# Minibinder design against a Flavobacterium lipocalin-like domain-containing protein

Target sequence: MKKTFFIIIHCLLANFLFCQEVESVYKFKKVKKQTYKNSKTSYFEKELDSLVLYKNGEFYRQMSYVQFDNFGFEEQKGEWRIENGILYLNIISKKEDFEKENWIKYTGEIKYLIKRKKVIPIESFNTYATRNLKLVE

Starting binder, 87 residues: QVNVDDADSITDDQLDIIVSAVLPPRLEKEYGEPVDIDDVDIELLNVEDVPEGGNYPPNSLVLEYTYDGVTRYAVLSKKVLRFLLSD

A model of the two together, with the target as the first chain:
């Protein structure tokens, strides 16, 4: 009885750790430094759209940008699946820009067409998905 | 990880990056022409240090900037700052 209970607990812990493993990562990153015309002053543009797919069927997505006067940072999580060459993201919660710790319930969807080394956004609901994301080896 | 916990955590080099990203677009919109940021007085503040009348989110820093005798404030989320300052 003790051995069986001990084995079950270790198997549960191992399964929990396995569920945290990464299946794949896709990213879009842009960094651009520009100089104002007729000025020595430059300005900085940066964008990241980063998607982590976990082996347990969960995902984490970060969409962040500094683009001219438009700044943002959003985190999303939920569930992913693949059917007929389409990657589906079902957004279940998000963390807003100025929010440090709290995830709020949120409903959104993204569909990506899967290619060999990238995913291409084809449809989204209640969120932005405008960038092709490259597979990170 | 980049430390942006408070205004004192931001180095001079990091502040230069922040100012260069934030101020040129804002000043061009405000004045209708490009502004030389060397002519702008700046200070990075914690939200609790912003003069009376500010109601800023707690997970932010505030860039105070003065140009042509006018003082303005840009609220910056700490998440955006960490993103901007990261490699």
């Amino acid at each position: 009885m003790k051995k069986t209970f001990f084995i079950i607990i270790h198997c549960l812990l191992a399964n929990f750790l396995f569920c945290q493993e990464v299946e794949s990562v896709y990213k879009f990153k842009k960094v651009k430094k520009q100089t104002y015309k007729n000025s020595k002053t430059s300005y900085f543009e940066k964008e990241l759209d980063s998607l982590v797919l976990y082996k347990n069927g969960e995902f984490y997505r970060q969409m962040s940008y500094v683009q001219f006067d438009n700044f943002g940072f959003e985190e999303q999580k939920g569930e992913w699946r693949i059917e007929n060459g389409i990657l589906y993201l079902n957004i279940i919660s998000k963390k807003e820009d100025f929010e440090k710790e709290n995830w709020i319930k949120y409903t959104g969807e993204i569909k990506y067409l899967i290619k060999r080394k990238k995913v291409i956004p084809i449809e989204s609901f209640n969120t932005y998905a405008t960038r092709n994301l490259k597979l990170v080896e | 990880q980049v430390n942006v916990d408070d205004a004192d955590s931001i180095t001079d080099d990091q502040l230069d990056i922040i100012v260069s990203a934030v101020l040129p677009p804002r000043l061009e919109k405000e004045y209708g022409e490009p502004v030389d940021i060397d002519d702008v007085d700046i200070e990075l503040l914690n939200v609790e240090d912003v003069p009376e009348g500010g109601n800023y989110p707690p997970n932010s820093l505030v860039l105070e900037y003065t140009y042509d005798g006018v003082t303005r404030y840009a609220v910056l989320s700490k998440k955006v700052l960490r993103f901007l300052l990261s490699d």

All structures and binding effects here were predicted by computer rather than measured.

## P24A/K29R/S60R/S86D

In the starting binder, P24 lay against target Y36, T41 and Y43, K29 paired with target D69, S60 touched target F98, and the S86 backbone hydrogen-bonded to target K46. Compared with the start, these changes produced tighter predicted binding, and the variant became the working design.

A24 retained only Y43, R29 added packing to the salt bridge, R60 grazed F98 and target E99, and D86 kept the backbone bond. Binder I17 and S20 newly engaged target F44. Removing a helix proline may have helped, but no change was isolated.

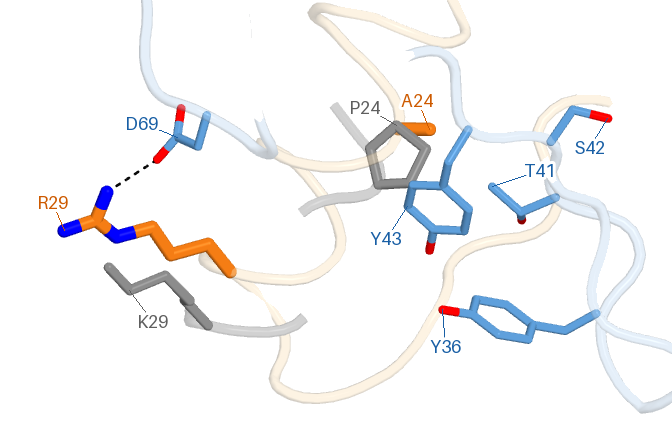
P24A and K29R near target Y36, Y43 and D69, with old side chains gray, new ones orange and target residues blue. Each close-up shows one of several predicted models, with close polar atoms joined by dashes; the text counts only contacts that most of the models share.

## A21S/P25Q/P34F/R60L

Binder A21 rested on target F44, P25 on target Y43, F68 and D69, and P34 on target S39, while R60 skimmed the target's F98 loop. The predicted binding call was a large loss. No reliable complex emerged, so the cause was unclear, though polar replacements at 21 and 25 may have suited their aromatic neighbors poorly.

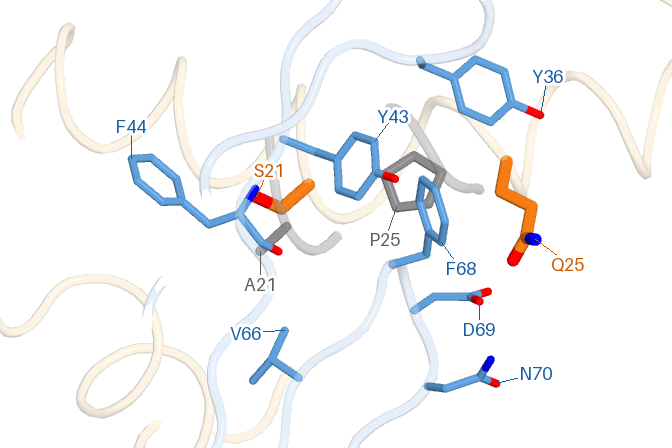
P25Q and A21S near target Y43, F44, F68 and D69.

## V35N

Binder V35 hydrogen-bonded to target T41 through its backbone. It seemed that V35N left predicted affinity lower. N35 made the same bond, so the contacts did not explain the drop. Branched valine may have held the loop in shape better.

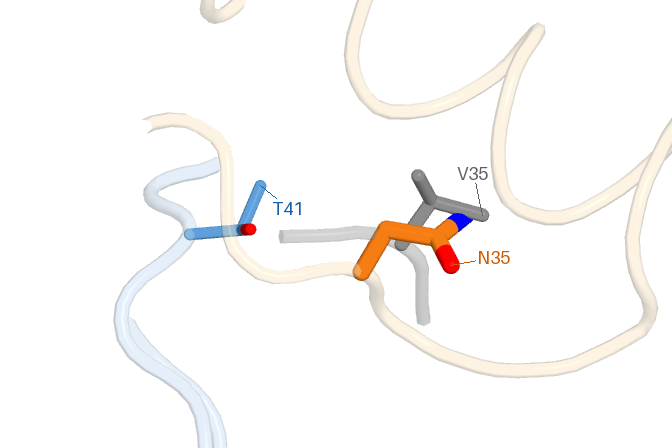
V35N beside target T41.

## A24I/P34M/V35L/F83S

Binder A24 touched target Y43, P34 touched target S39, and V35 bonded to target T41. F83, in the second helix, lay across target K46, E47, L48 and S64 through V66. Together the changes greatly weakened the modelled interaction and left no dependable pose. Losing the large F83 ring was a plausible cause, though it was not tested alone.

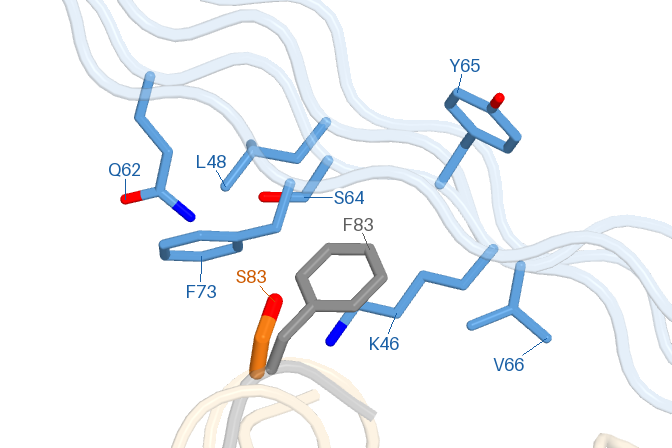
F83S overlaid on the working design's pose, near target K46, L48, Y65 and V66.

## A21Q/R29K

Binder A21 sat against target F44, and R29 formed a salt bridge with target D69. Relative to the working design, the pair produced much looser predicted binding, with no convincing placement. Lysine had made that bridge in the starting binder, so crowding by glutamine at 21 seemed the likelier problem.

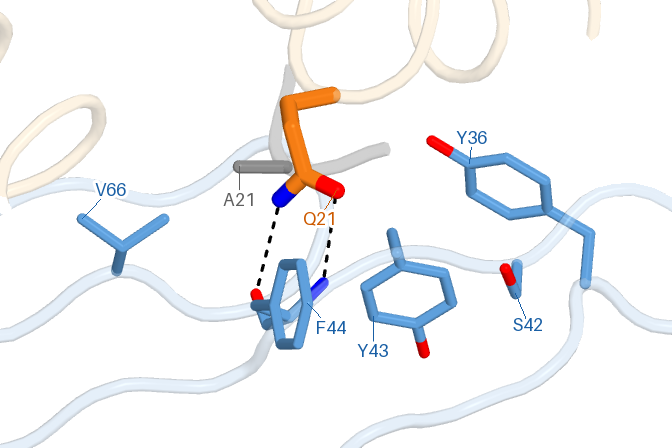
A21Q near target Y43, F44 and V66.

## F83Q/L84I

Binder F83 covered the target strands around L48 and Y65, and L84 met target F44 and V66. The computed call was a heavy loss, and the binding arrangement became uncertain. Either swapping the ring for a polar amide or putting beta-branched isoleucine in the helix could have disturbed this largely hydrophobic patch.

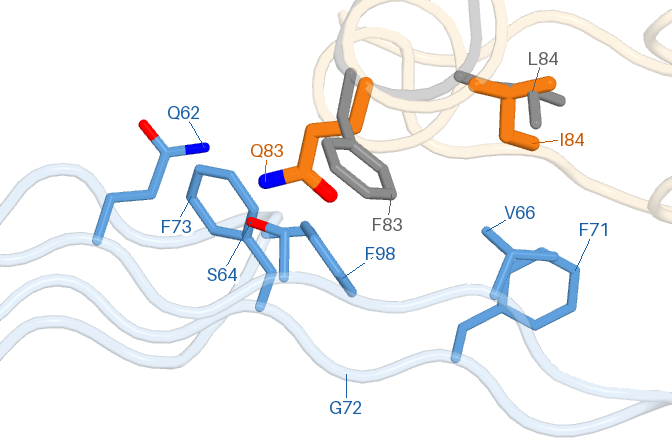
F83Q and L84I overlaid on the working design's pose, near target S64, V66, F71 and F73.

## R60N

Binder R60 only brushed target F98 and E99. R60N appeared to leave predicted affinity about where it was, and arginine was retained. N60 made no lasting contact, suggesting that this position contributed little at that stage.

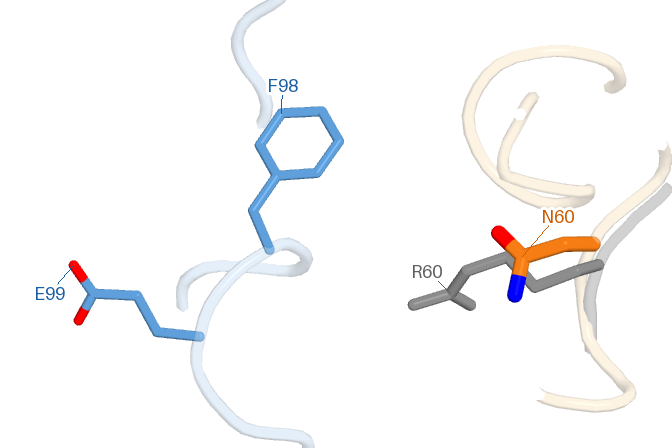
R60N beside target F98 and E99.

## V22H/I37S/L84F/D86E

Binder V22 contacted target F71, I37 contacted target T41, L84 contacted target F44 and V66, and the D86 backbone bonded to target K46. This set sharply weakened the predicted interaction, yielding no trustworthy complex. Making two hydrophobic residues polar while enlarging another may have spoiled the fit, but their effects could not be separated.

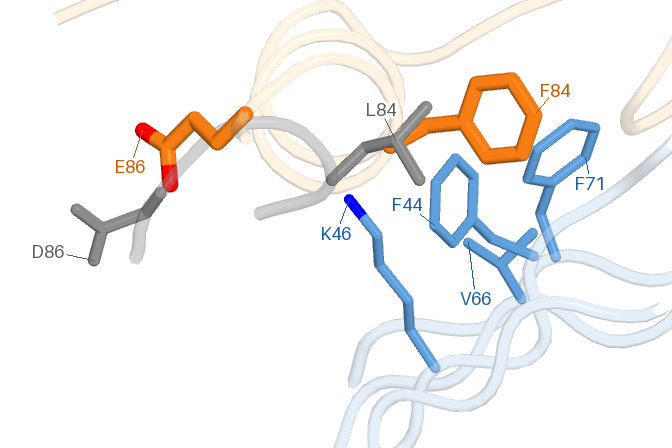
L84F and D86E near target F44, K46, V66 and F71.

## A24G

The methyl group of binder A24 lay against target Y43. Compared with the working design, A24G produced far looser predicted binding and no settled pose. Glycine removes that methyl and favors helices much less than alanine does, so the first helix may have become too flexible.

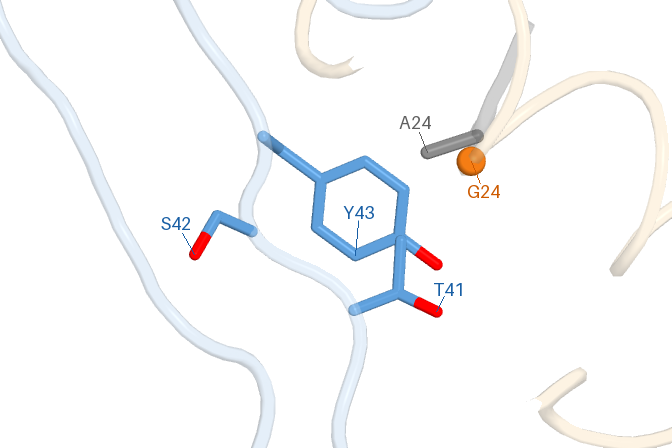
A24G near target T41, S42 and Y43.

## I17R/E28F

In the binder's first helix, I17 leaned on target F44, while E28 hydrogen-bonded to target Y43 and touched target F68. The predicted binding call was a gain, and both changes entered the working design.

R17 still lay against F44, and F28 met target Y36 instead of the former partners. Binder F83 picked up target F73, while A24 and P25 left Y43. Aromatic packing on Y36 may have helped, although neither change was tested alone.

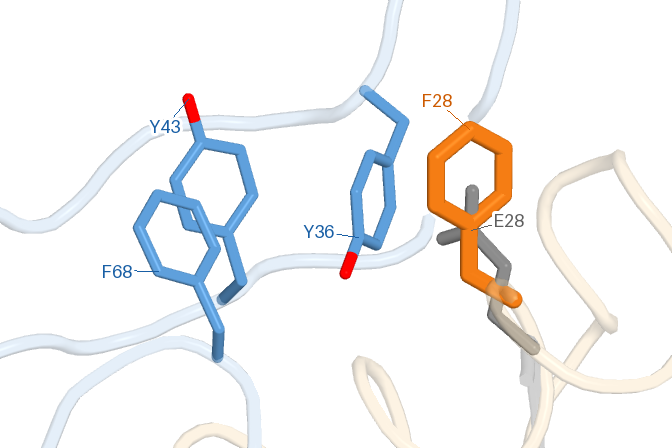
E28F near target Y36, Y43 and F68.

## V80W

Binder V80, in the second helix, touched target F71. It seemed that V80W left modelled affinity essentially unchanged, so it was not adopted. W80 reached target V66, F71 and F73 and hydrogen-bonded to the target Y65 backbone. However, binder F83 and L84 lost V66, so the bulky ring may simply have displaced its neighbors.

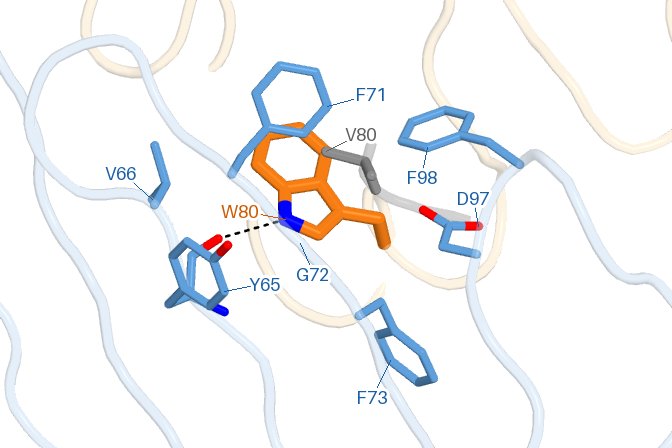
V80W near target Y65, V66, F71 and F73.

## A24L/R60Y/L84Q/D86G

Binder A24 now only grazed target Y36, T41 and S42, and R60 had a salt bridge with target E99. L84 rested on target F44 and V66, and D86 bonded to target K46. The combination severely weakened the predicted interaction, leaving the complex poorly defined. Polar glutamine on the hydrophobic patch was one possible cause among several.

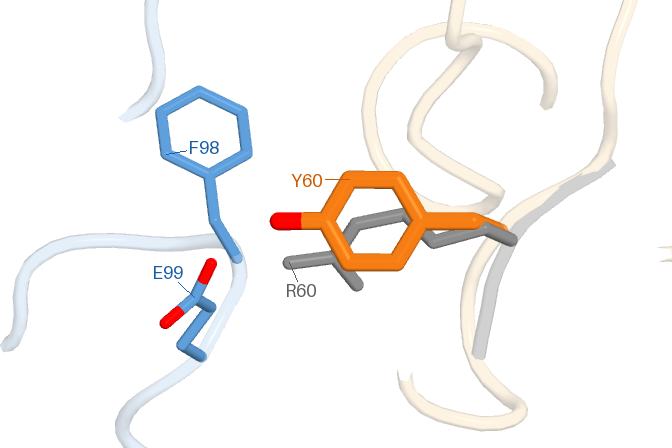
R60Y overlaid on the working design's pose, beside target F98 and E99.

## V80L

Binder V80 still touched only target F71. Against the working design, V80L produced tighter predicted binding and was carried forward. L80 spanned target F71 and F98, and binder F83 exchanged target F73 for F98. Leucine probably had the reach to link these rings without tryptophan's bulk, and it also suits a helix better than valine.

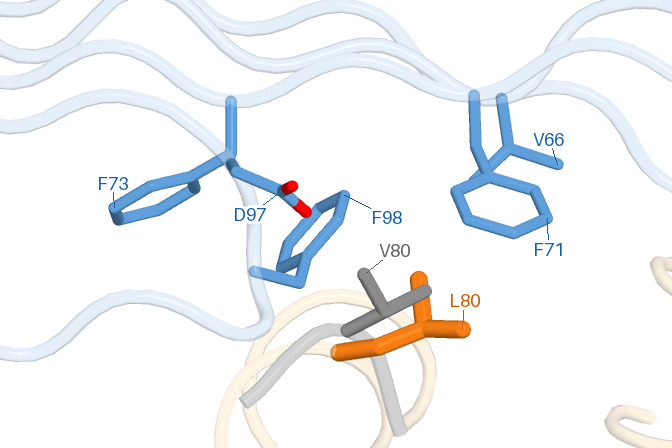
V80L near target F71, F73 and F98.

## R17T/R29L/R60K/L80Q

Binder R17 lay on target F44, R29 and R60 paired with target D69 and E99 respectively, and L80 bridged target F71 and F98. The computed call was no real change, and the working design stayed.

T17, K60 and Q80 preserved their predecessors' contacts, suggesting that reach mattered more than strict hydrophobicity at 80. L29 gave up the salt bridge, but binder R26 took over D69, perhaps compensating.

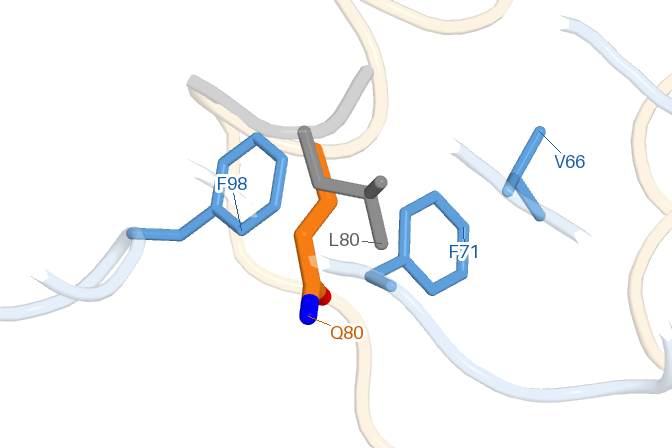
L80Q near target V66, F71 and F98.

## S20A

Binder S20 nestled against target Y43 and F44, with a backbone-to-backbone hydrogen bond to F44. S20A appeared to leave predicted affinity about the same and was not kept. Alanine preserved all of these contacts, so the hydroxyl was probably dispensable.

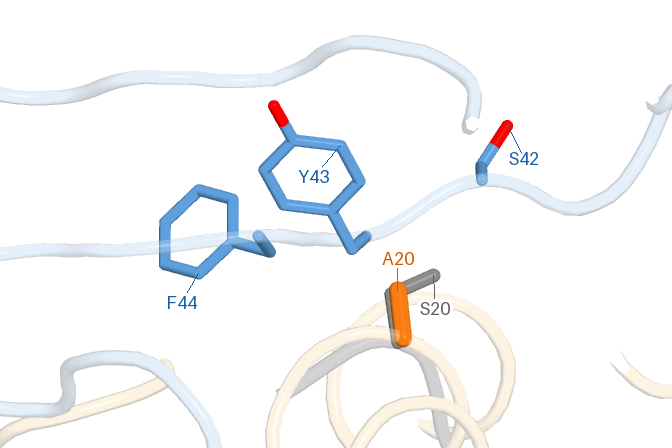
S20A near target S42, Y43 and F44.

## R17K

Binder R17 lay against the ring of target F44. R17K weakened the predicted interaction and was dropped. K17 also touched F44, so the contacts offered no explanation. Charge alone was apparently not the point, since uncharged threonine had been tolerated alongside other changes.

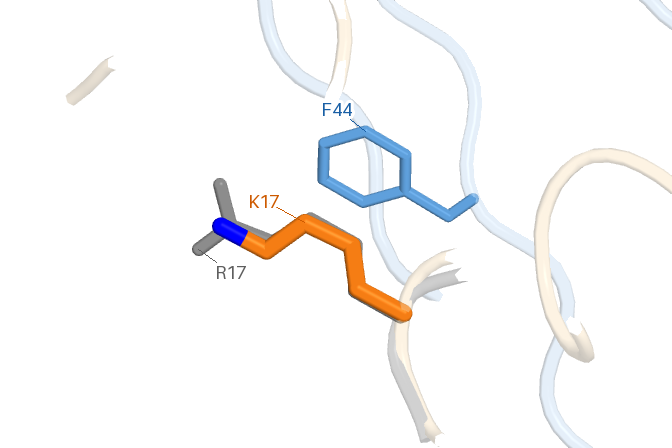
R17K beside target F44.

## D86E

Binder D86 hydrogen-bonded to target K46 through its backbone. Compared with the working design, D86E produced equivalent predicted binding and was not adopted. E86 kept the bond, as serine had, which suggested that the side chain mattered little.

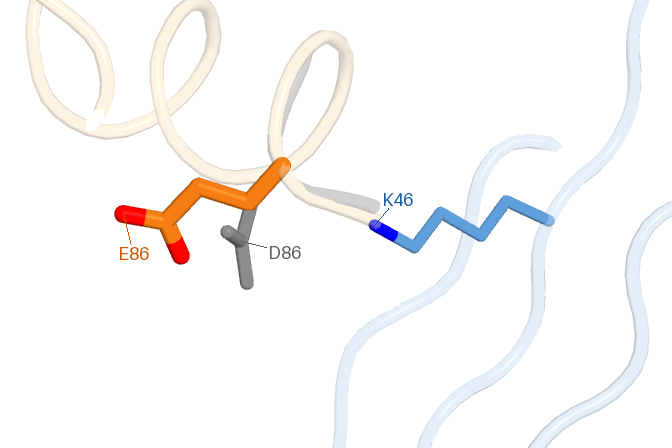
D86E beside target K46.

## The resulting design

The best design carried I17R/P24A/E28F/K29R/S60R/V80L/S86D. It had a confidently modelled interface and was predicted to bind far better than the start.

Final binder: QVNVDDADSITDDQLDRIVSAVLAPRLFREYGEPVDIDDVDIELLNVEDVPEGGNYPPNRLVLEYTYDGVTRYAVLSKKLLRFLLDD

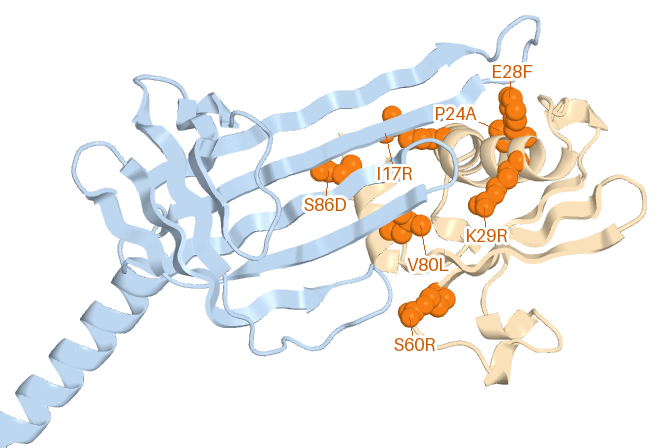
The final complex, with the target pale blue, the binder pale orange and side chains that differ from the start as orange spheres.

## What the target wants from a binder

The predictions favored covering the target's exposed aromatic and hydrophobic residues with two helices. On the binder's second helix, that meant a leucine-sized residue at 80 spanning target F71 and F98, phenylalanine at 83 over target L48, Y65 and V66, and leucine at 84 against target F44 and V66. Every variant altering 83 or 84 fared much worse, though each included other changes.

On the first helix, they favored small residues at 20 and 21 beside target F44 and alanine at 24. R17 against F44 and F28 against target Y36 were favored as a pair. Positive side chains at 29 and 60 complemented target D69 and E99 but seemed less critical, and position 86 mainly supplied a backbone bond.

The predictions argued against glycine at 24, asparagine at 35 and lysine at 17, and tryptophan's extra bulk at 80 brought no benefit.